# Nanobody design against a LytTR family regulator

The target was a LytTR family transcriptional regulator from the Chryseobacterium group, possibly a single domain of it: MINHEDIKLNLDEIFRINTMKDYIIIYTVTRKLIVHQTMKSIMEKINLENFIRVHNSHIISLNHLQSVGKNSIVVANERIPVSEKYKAFLTEFIDRFK

The starting nanobody, numbered sequentially along its chain: QVQLVESGGGLVQSGDSLRLSCTASGRNFGNYAMGWYRQAPGKRRELVADIFNERLIVYADSVKGRFTISRDNTKDTVYLQMNSLKPEDTAVYYCNARSLLEAAAYWGKGTQVTVSS

All structures and binding effects here were predicted and scored by computer, not measured.

## The nanobody's binding loops

The first mutant changed Leu56 to Trp in CDR2 and Arg98 to Tyr in CDR3. It was inferior to the starting design by the score. Neither sequence had a reliable placement on the target, so no contact could explain the difference.

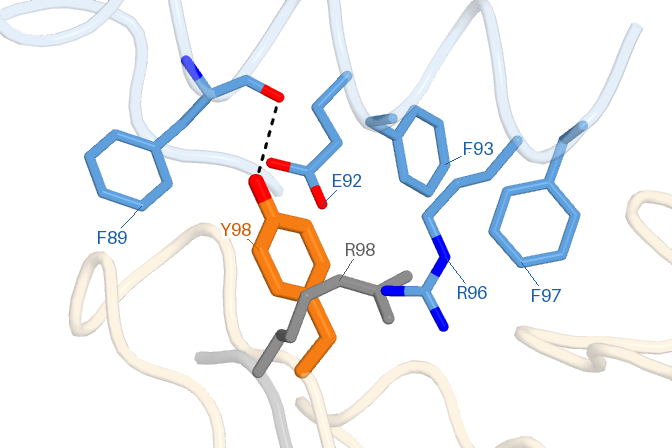
Arg98 to Tyr, with the old side chain gray, the new one orange, and target Phe89, Glu92, Phe93, Arg96 and Phe97 blue. The close-ups each come from a single predicted structure, whose polar contacts are dashed; only those that persist from model to model count as bonds in the text.

Changing Leu101 to Phe in CDR3 decreased predicted affinity. The binding mode remained uncertain with the aromatic side chain, and the starting design was kept.

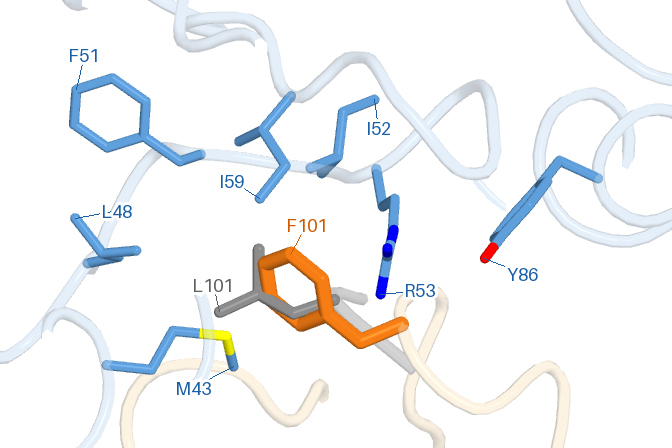
Leu101 to Phe, with target residues including Met43, Phe51 and Ile59.

Two CDR2 mutations, Asp50 to His and Arg55 to Leu, gave an inferior score. They replaced two charged side chains, but without a dependable complex the cause could not be traced.

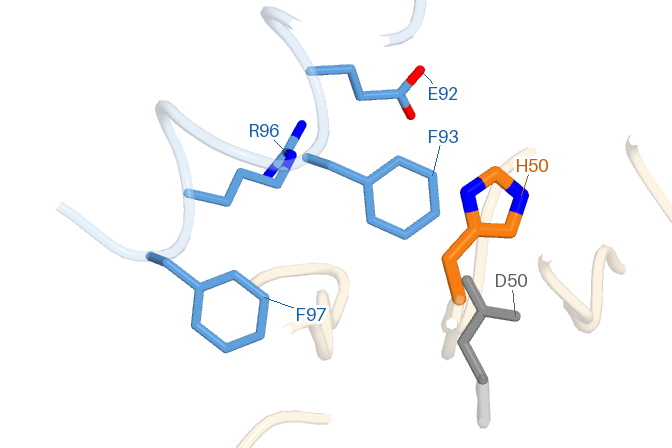
Asp50 to His, with target Glu92, Phe93, Arg96 and Phe97.

The next mutant combined Asn28 to Ser, Ile51 to Val, Arg98 to Tyr and Glu102 to Asp. Predicted affinity decreased. These mutations spanned all three loops, yet the nanobody's position stayed unresolved, and they were dropped.

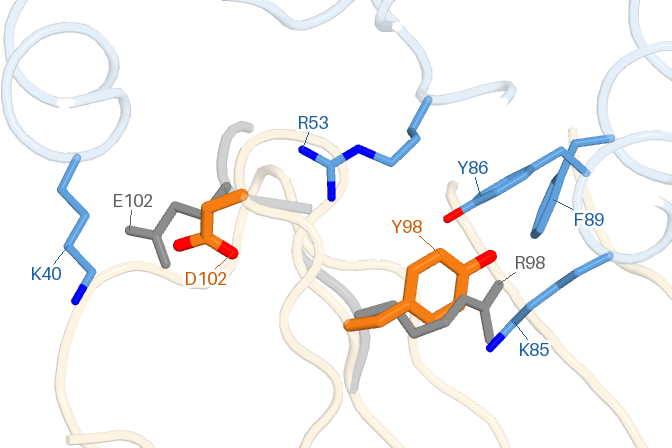
Arg98 to Tyr and Glu102 to Asp, with the old binder overlaid on the new pose near target Arg53, Tyr86 and Phe89.

With Ser99 to Asp in CDR3, predicted affinity increased greatly, and this became the best design so far. The nanobody now had a well-defined placement, although Asp99 itself only grazed target Phe89. So little contact could not explain the gain. Aspartate may instead have favored a loop shape that presented its neighbors to the target.

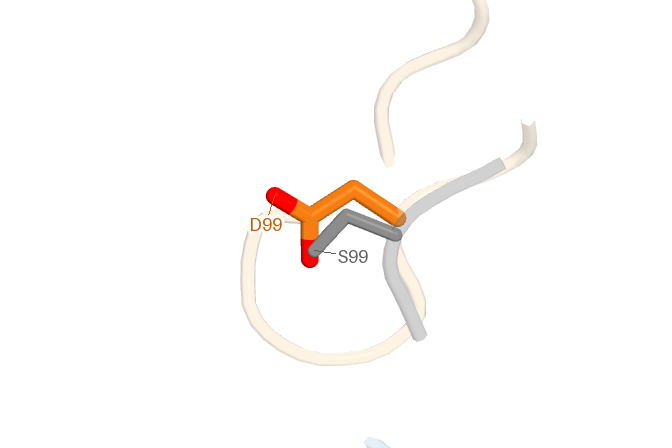
Ser99 to Asp, with no target residue near enough to be drawn.

## Around the target's Arg96 and Ile52

Asp50 to Glu together with Arg98 to Thr was inferior to the Asp99 design by the score. Glu50 preserved the salt bridge to target Arg96, while Thr98 replaced a close approach of two positive charges with a hydrogen bond to that arginine. However, nanobody Tyr37 and Leu47 lost their contacts with target Arg96, and nanobody Phe52 left target Phe97. Those losses may have outweighed the local benefit.

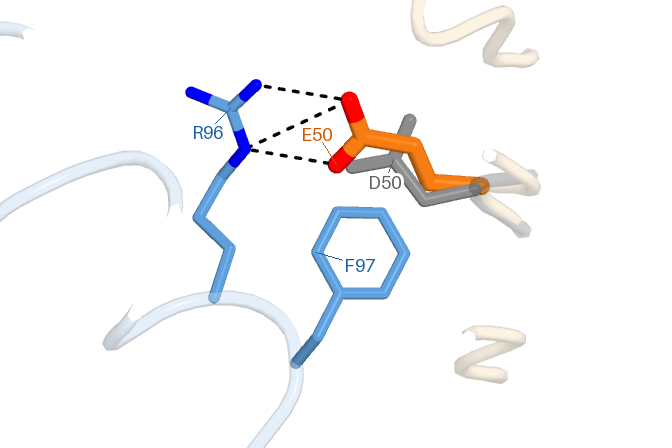
Asp50 to Glu, with target Arg96 and Phe97.

Leu100 to Lys in CDR3 caused a large decrease in predicted affinity. The leucine had rested against target Ile52, Phe89 and Phe93. Lysine kept the Ile52 contact and the backbone hydrogen bond to target Arg53, but left both phenylalanines and hydrogen-bonded to the backbone of target Glu49. A charged tip probably suited this hydrophobic patch poorly. Nanobody Asn31 also lost its backbone-directed hydrogen bonds.

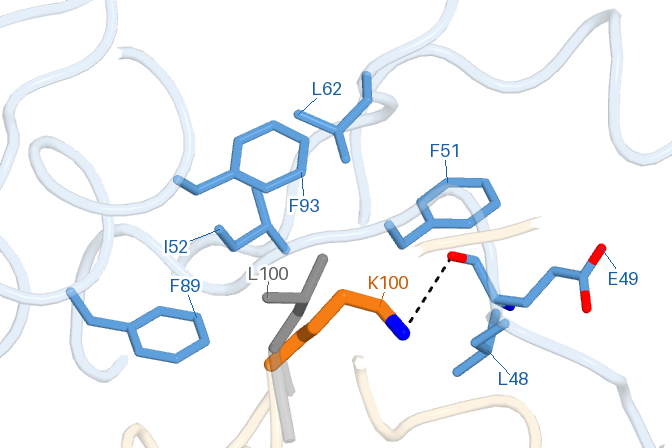
Leu100 to Lys, with target residues including Glu49, Ile52, Phe89 and Phe93.

## CDR2, CDR1 and the target's aromatic face

A mutant carrying Phe52 to Leu and Leu56 to Gly was far inferior by the score. Nanobody Phe52 had touched target Asn50, Leu62, Phe93 and Phe97, whereas leucine reached only the two phenylalanines. Gly56 gave up most of its predecessor's contact with target Phe97. Both mutations shrank the nonpolar surface offered to the target, a plausible shared cause.

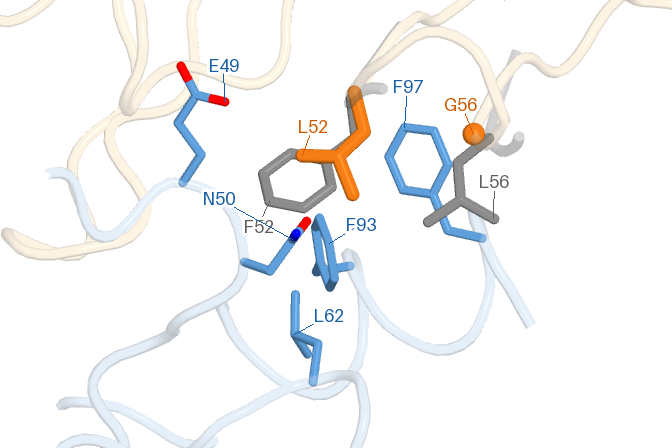
Phe52 to Leu and Leu56 to Gly, with target residues including Asn50, Leu62, Phe93 and Phe97.

Predicted affinity increased with Gly30 to Val and Phe52 to Tyr, and both joined the best design so far. Val30 in CDR1 packed against target Glu49, which glycine had only brushed. Tyr52 lost target Leu62 but stayed against Phe93 and Phe97 and added a hydrogen bond to the backbone of target Asn50. Its ring and hydroxyl seemed suited to this boundary between oily and polar surfaces. The gain came despite lost contacts at nanobody Asn31, and neither mutation was tested alone.

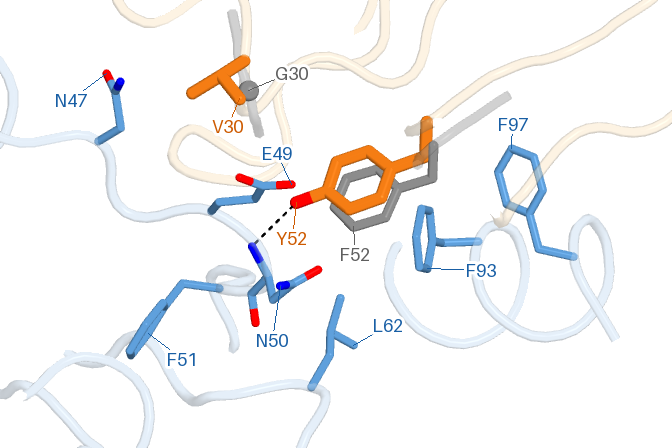
Phe52 to Tyr and Gly30 to Val, with target residues including Glu49, Asn50, Phe93 and Phe97.

Ile51 to Tyr combined with Tyr52 to Trp was much inferior by the score. The nanobody shifted on the target. Trp52 settled against target Ile52, Leu62, Leu90 and Phe93, abandoning Phe97 and the hydrogen bond to target Asn50. Tyr51 made no lasting contact, and nanobody Arg27 lost its salt bridge to target Glu44. The extra bulk may not have fitted the earlier arrangement.

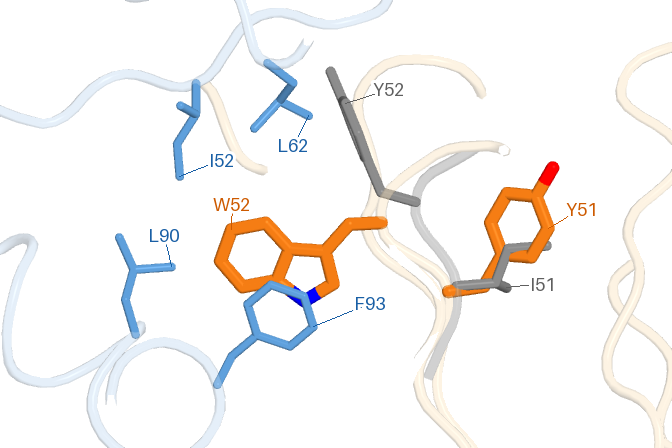
Tyr52 to Trp and Ile51 to Tyr, with the old binder overlaid on the new pose near target Ile52, Leu62, Leu90 and Phe93.

The next mutant carried Ala33 to Trp, Leu56 to Met, Val58 to Ala and Glu102 to Asp. It was superior by the score and became the best design so far. Ala33 in CDR1 had touched only target Phe93, but tryptophan spread across Phe89, Glu92, Phe93, Arg96 and Phe97 on the target's helical face. Met56 maintained the contact with target Phe97, Ala58 kept Arg96 while losing Phe97, and Asp102 remained peripheral. A broad ring covering aromatic residues was an attractive explanation, although no mutant isolated it.

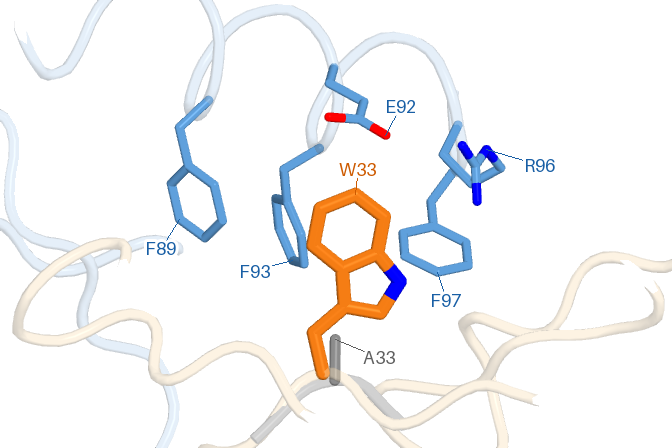
Ala33 to Trp, with target Phe89, Glu92, Phe93, Arg96 and Phe97.

Combining Val30 to Pro, Asp50 to Tyr, Tyr52 to Ala and Leu100 to Ser sharply decreased predicted affinity. Pro30 still touched target Glu49, and Tyr50 reached target Phe93 and Phe97, but the salt bridge to target Arg96 was gone. Ala52 had no stable partner, and Ser100 lost target Phe89 and Phe93. New hydrogen bonds apparently could not make up for these losses.

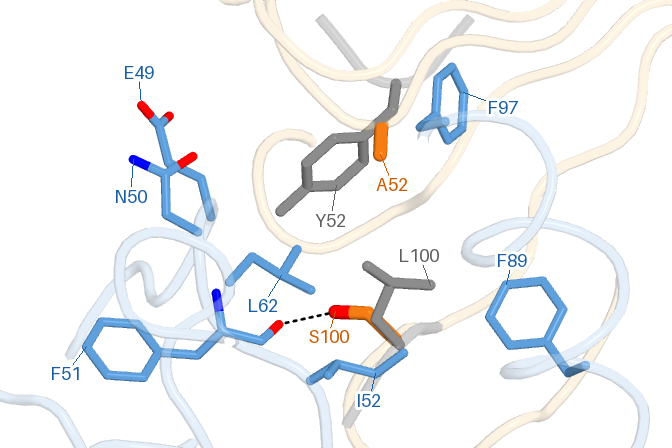
Leu100 to Ser and Tyr52 to Ala, with target residues including Asn50, Ile52, Phe89 and Phe97.

Tyr52 to Trp, this time alone, was far inferior by the score. Tryptophan still touched target Asn50, Phe93 and Phe97, and hydrogen-bonded to Asn50, but lost the bond to that residue's backbone and the Leu62 contact Tyr52 had by then regained. In CDR1, Arg27 and Asn28 lost contacts with target Glu44 and Met43, respectively. The larger ring may therefore have disturbed the fit well beyond its own site.

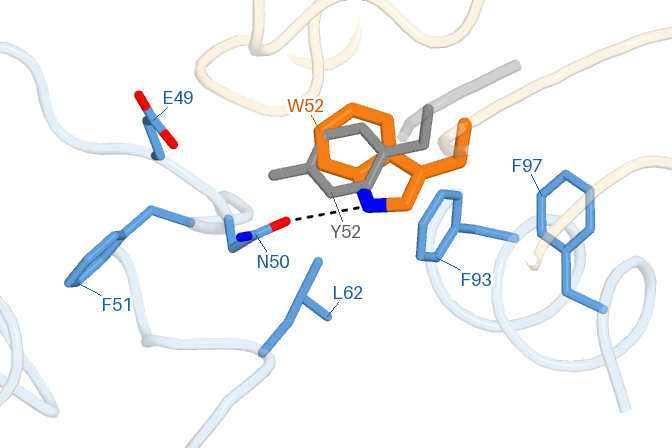
Tyr52 to Trp, with target residues including Asn50, Leu62, Phe93 and Phe97.

Predicted affinity decreased steeply with Val30 to Phe, Tyr52 to Lys, Ala58 to Pro and Asp102 to Gly. Lys52 lay against target Glu49, away from the hydrophobic residues tyrosine had covered. Phe30 moved to target Ile46 and Asn47, Pro58 scarcely reached target Arg96, and Gly102 had no consistent contact. Losing the ring at nanobody position 52 probably contributed, though the four effects could not be separated.

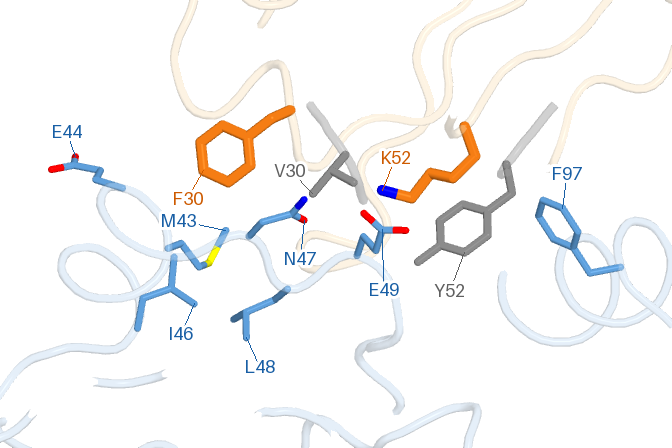
Tyr52 to Lys and Val30 to Phe, with target residues including Ile46, Asn47, Glu49 and Phe97.

## The target's loop and strands

The CDR1 pair Asn28 to Ser and Asn31 to Pro gave an inferior score. Asn28 had touched target Met43, Asn47 and Leu48 and hydrogen-bonded to the Leu48 backbone, while Asn31 had bonded to the backbone of target Asn50 and Phe51. Ser28 made no persistent contact, and Pro31 merely rested on target Glu49. Asparagine's amide can both donate and accept hydrogen bonds, which likely suited this exposed backbone.

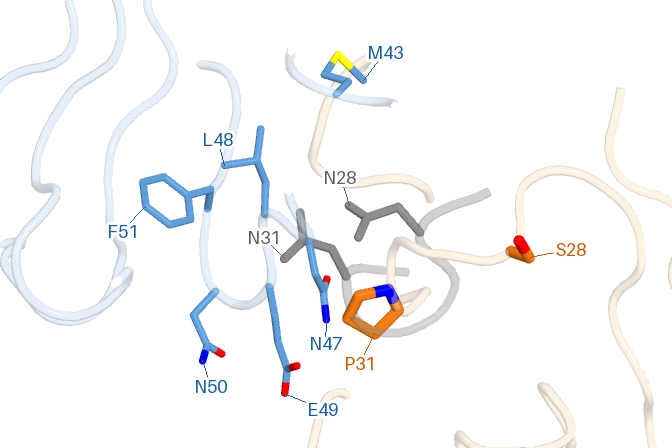
Asn31 to Pro and Asn28 to Ser, with target Met43 and the stretch from Asn47 to Phe51.

Arg27 to Thr, Asp50 to Met, Tyr52 to Leu and Leu101 to Tyr together produced a large decrease in predicted affinity. No reliable binding mode remained. The original side chains had engaged target Glu44, Arg96, the aromatic face and, for Leu101, a hydrophobic patch of Met43, Phe51 and Ile59. Altering so many attachment points at once left the responsible mutation unclear.

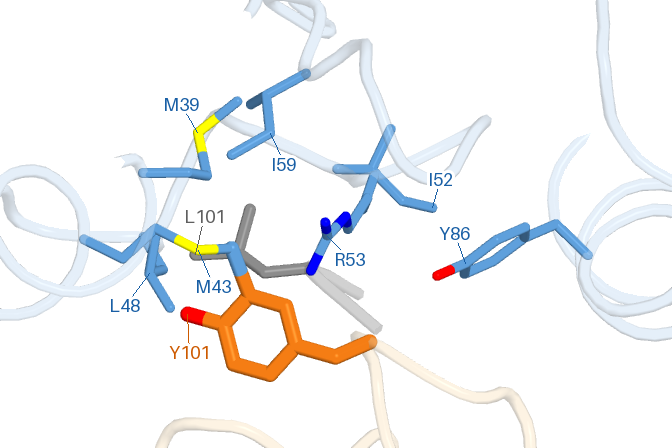
Leu101 to Tyr, with target residues including Met43, Leu48, Ile59 and Tyr86.

A CDR3 mutant with Leu100 to Tyr and Leu101 to Val was far inferior by the score. Tyr100 kept target Ile52 and Phe89 but lost Phe93. The shorter Val101 kept target Met43 but no longer reached Phe51 or Ile59. Both backbone-mediated hydrogen bonds to target Arg53 disappeared, although Val101 formed one to target Tyr86. Hydrophobicity alone seemed insufficient here, with leucine's length and shape probably mattering too.

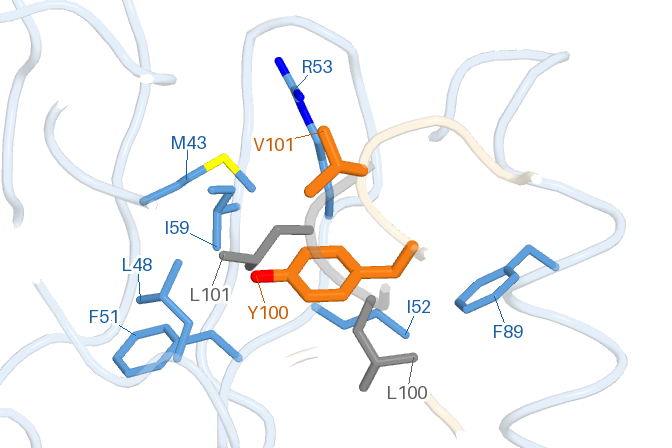
Leu100 to Tyr and Leu101 to Val, with target residues including Phe51, Ile52, Arg53 and Ile59.

Tyr52 to Arg alone greatly decreased predicted affinity. Arginine still touched target Phe93 and Phe97, but lost Asn50 and Leu62 and hydrogen-bonded to the backbone of target Glu49 instead. Nanobody Asn28 also lost its bond to target Leu48. A flexible, charged side chain was apparently a poor substitute for the tyrosine ring.

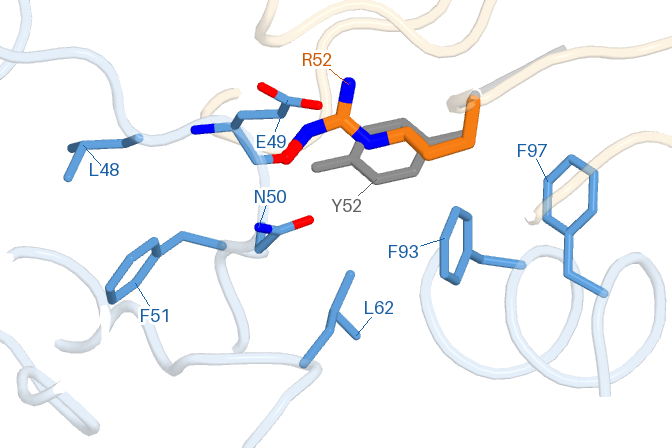
Tyr52 to Arg, with target residues including Glu49, Asn50, Phe93 and Phe97.

## The whole interface

The best design overall carried Gly30 to Val, Ala33 to Trp, Phe52 to Tyr, Leu56 to Met, Val58 to Ala, Ser99 to Asp and Glu102 to Asp. It was far superior to the start by the score, with a confidently predicted interface.

Its sequence: QVQLVESGGGLVQSGDSLRLSCTASGRNFVNYWMGWYRQAPGKRRELVADIYNERMIAYADSVKGRFTISRDNTKDTVYLQMNSLKPEDTAVYYCNARDLLDAAAYWGKGTQVTVSS

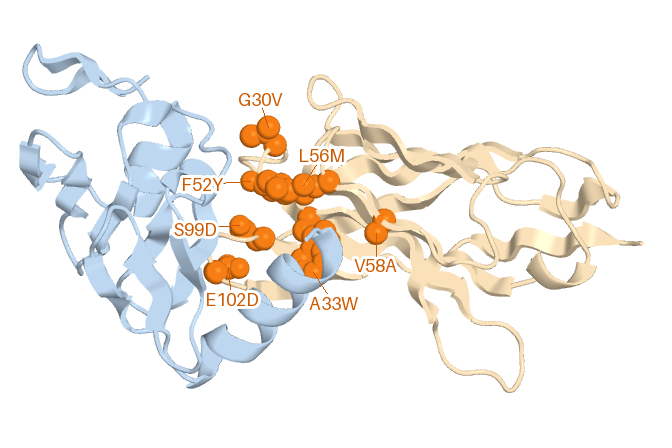
The final complex, with the target pale blue, the nanobody pale orange and side chains that differ from the start as orange spheres.

The predictions favored a binder that covered two hydrophobic areas of this target. The helical face bearing target Phe89, Phe93 and Phe97 was met by nanobody Trp33, Tyr52, Met56 and Leu100. The patch around target Met43, Phe51 and Ile59 was met by Leu101. Both CDR3 leucines also hydrogen-bonded through their backbones to target Arg53. Beside them, Asp99 gave the clearest single-mutation gain, probably indirectly.

Polar partners lined these areas. Nanobody Asn28 and Asn31 bonded to backbone in and beside the target's loop, while Asp50 and Arg98 formed salt bridges with target Arg96 and Glu92. These were tested only in combination, so their individual worth remained uncertain.

At nanobody position 52, the predictions favored a tyrosine-sized ring and rejected both tryptophan and arginine. They also argued against lysine at position 100 and, less directly, against replacing either CDR3 leucine with other shapes or removing the CDR1 asparagines. Overall, they favored close-fitting nonpolar side chains on the target's hydrophobic surfaces, with charges and amides matched to partners along the edges.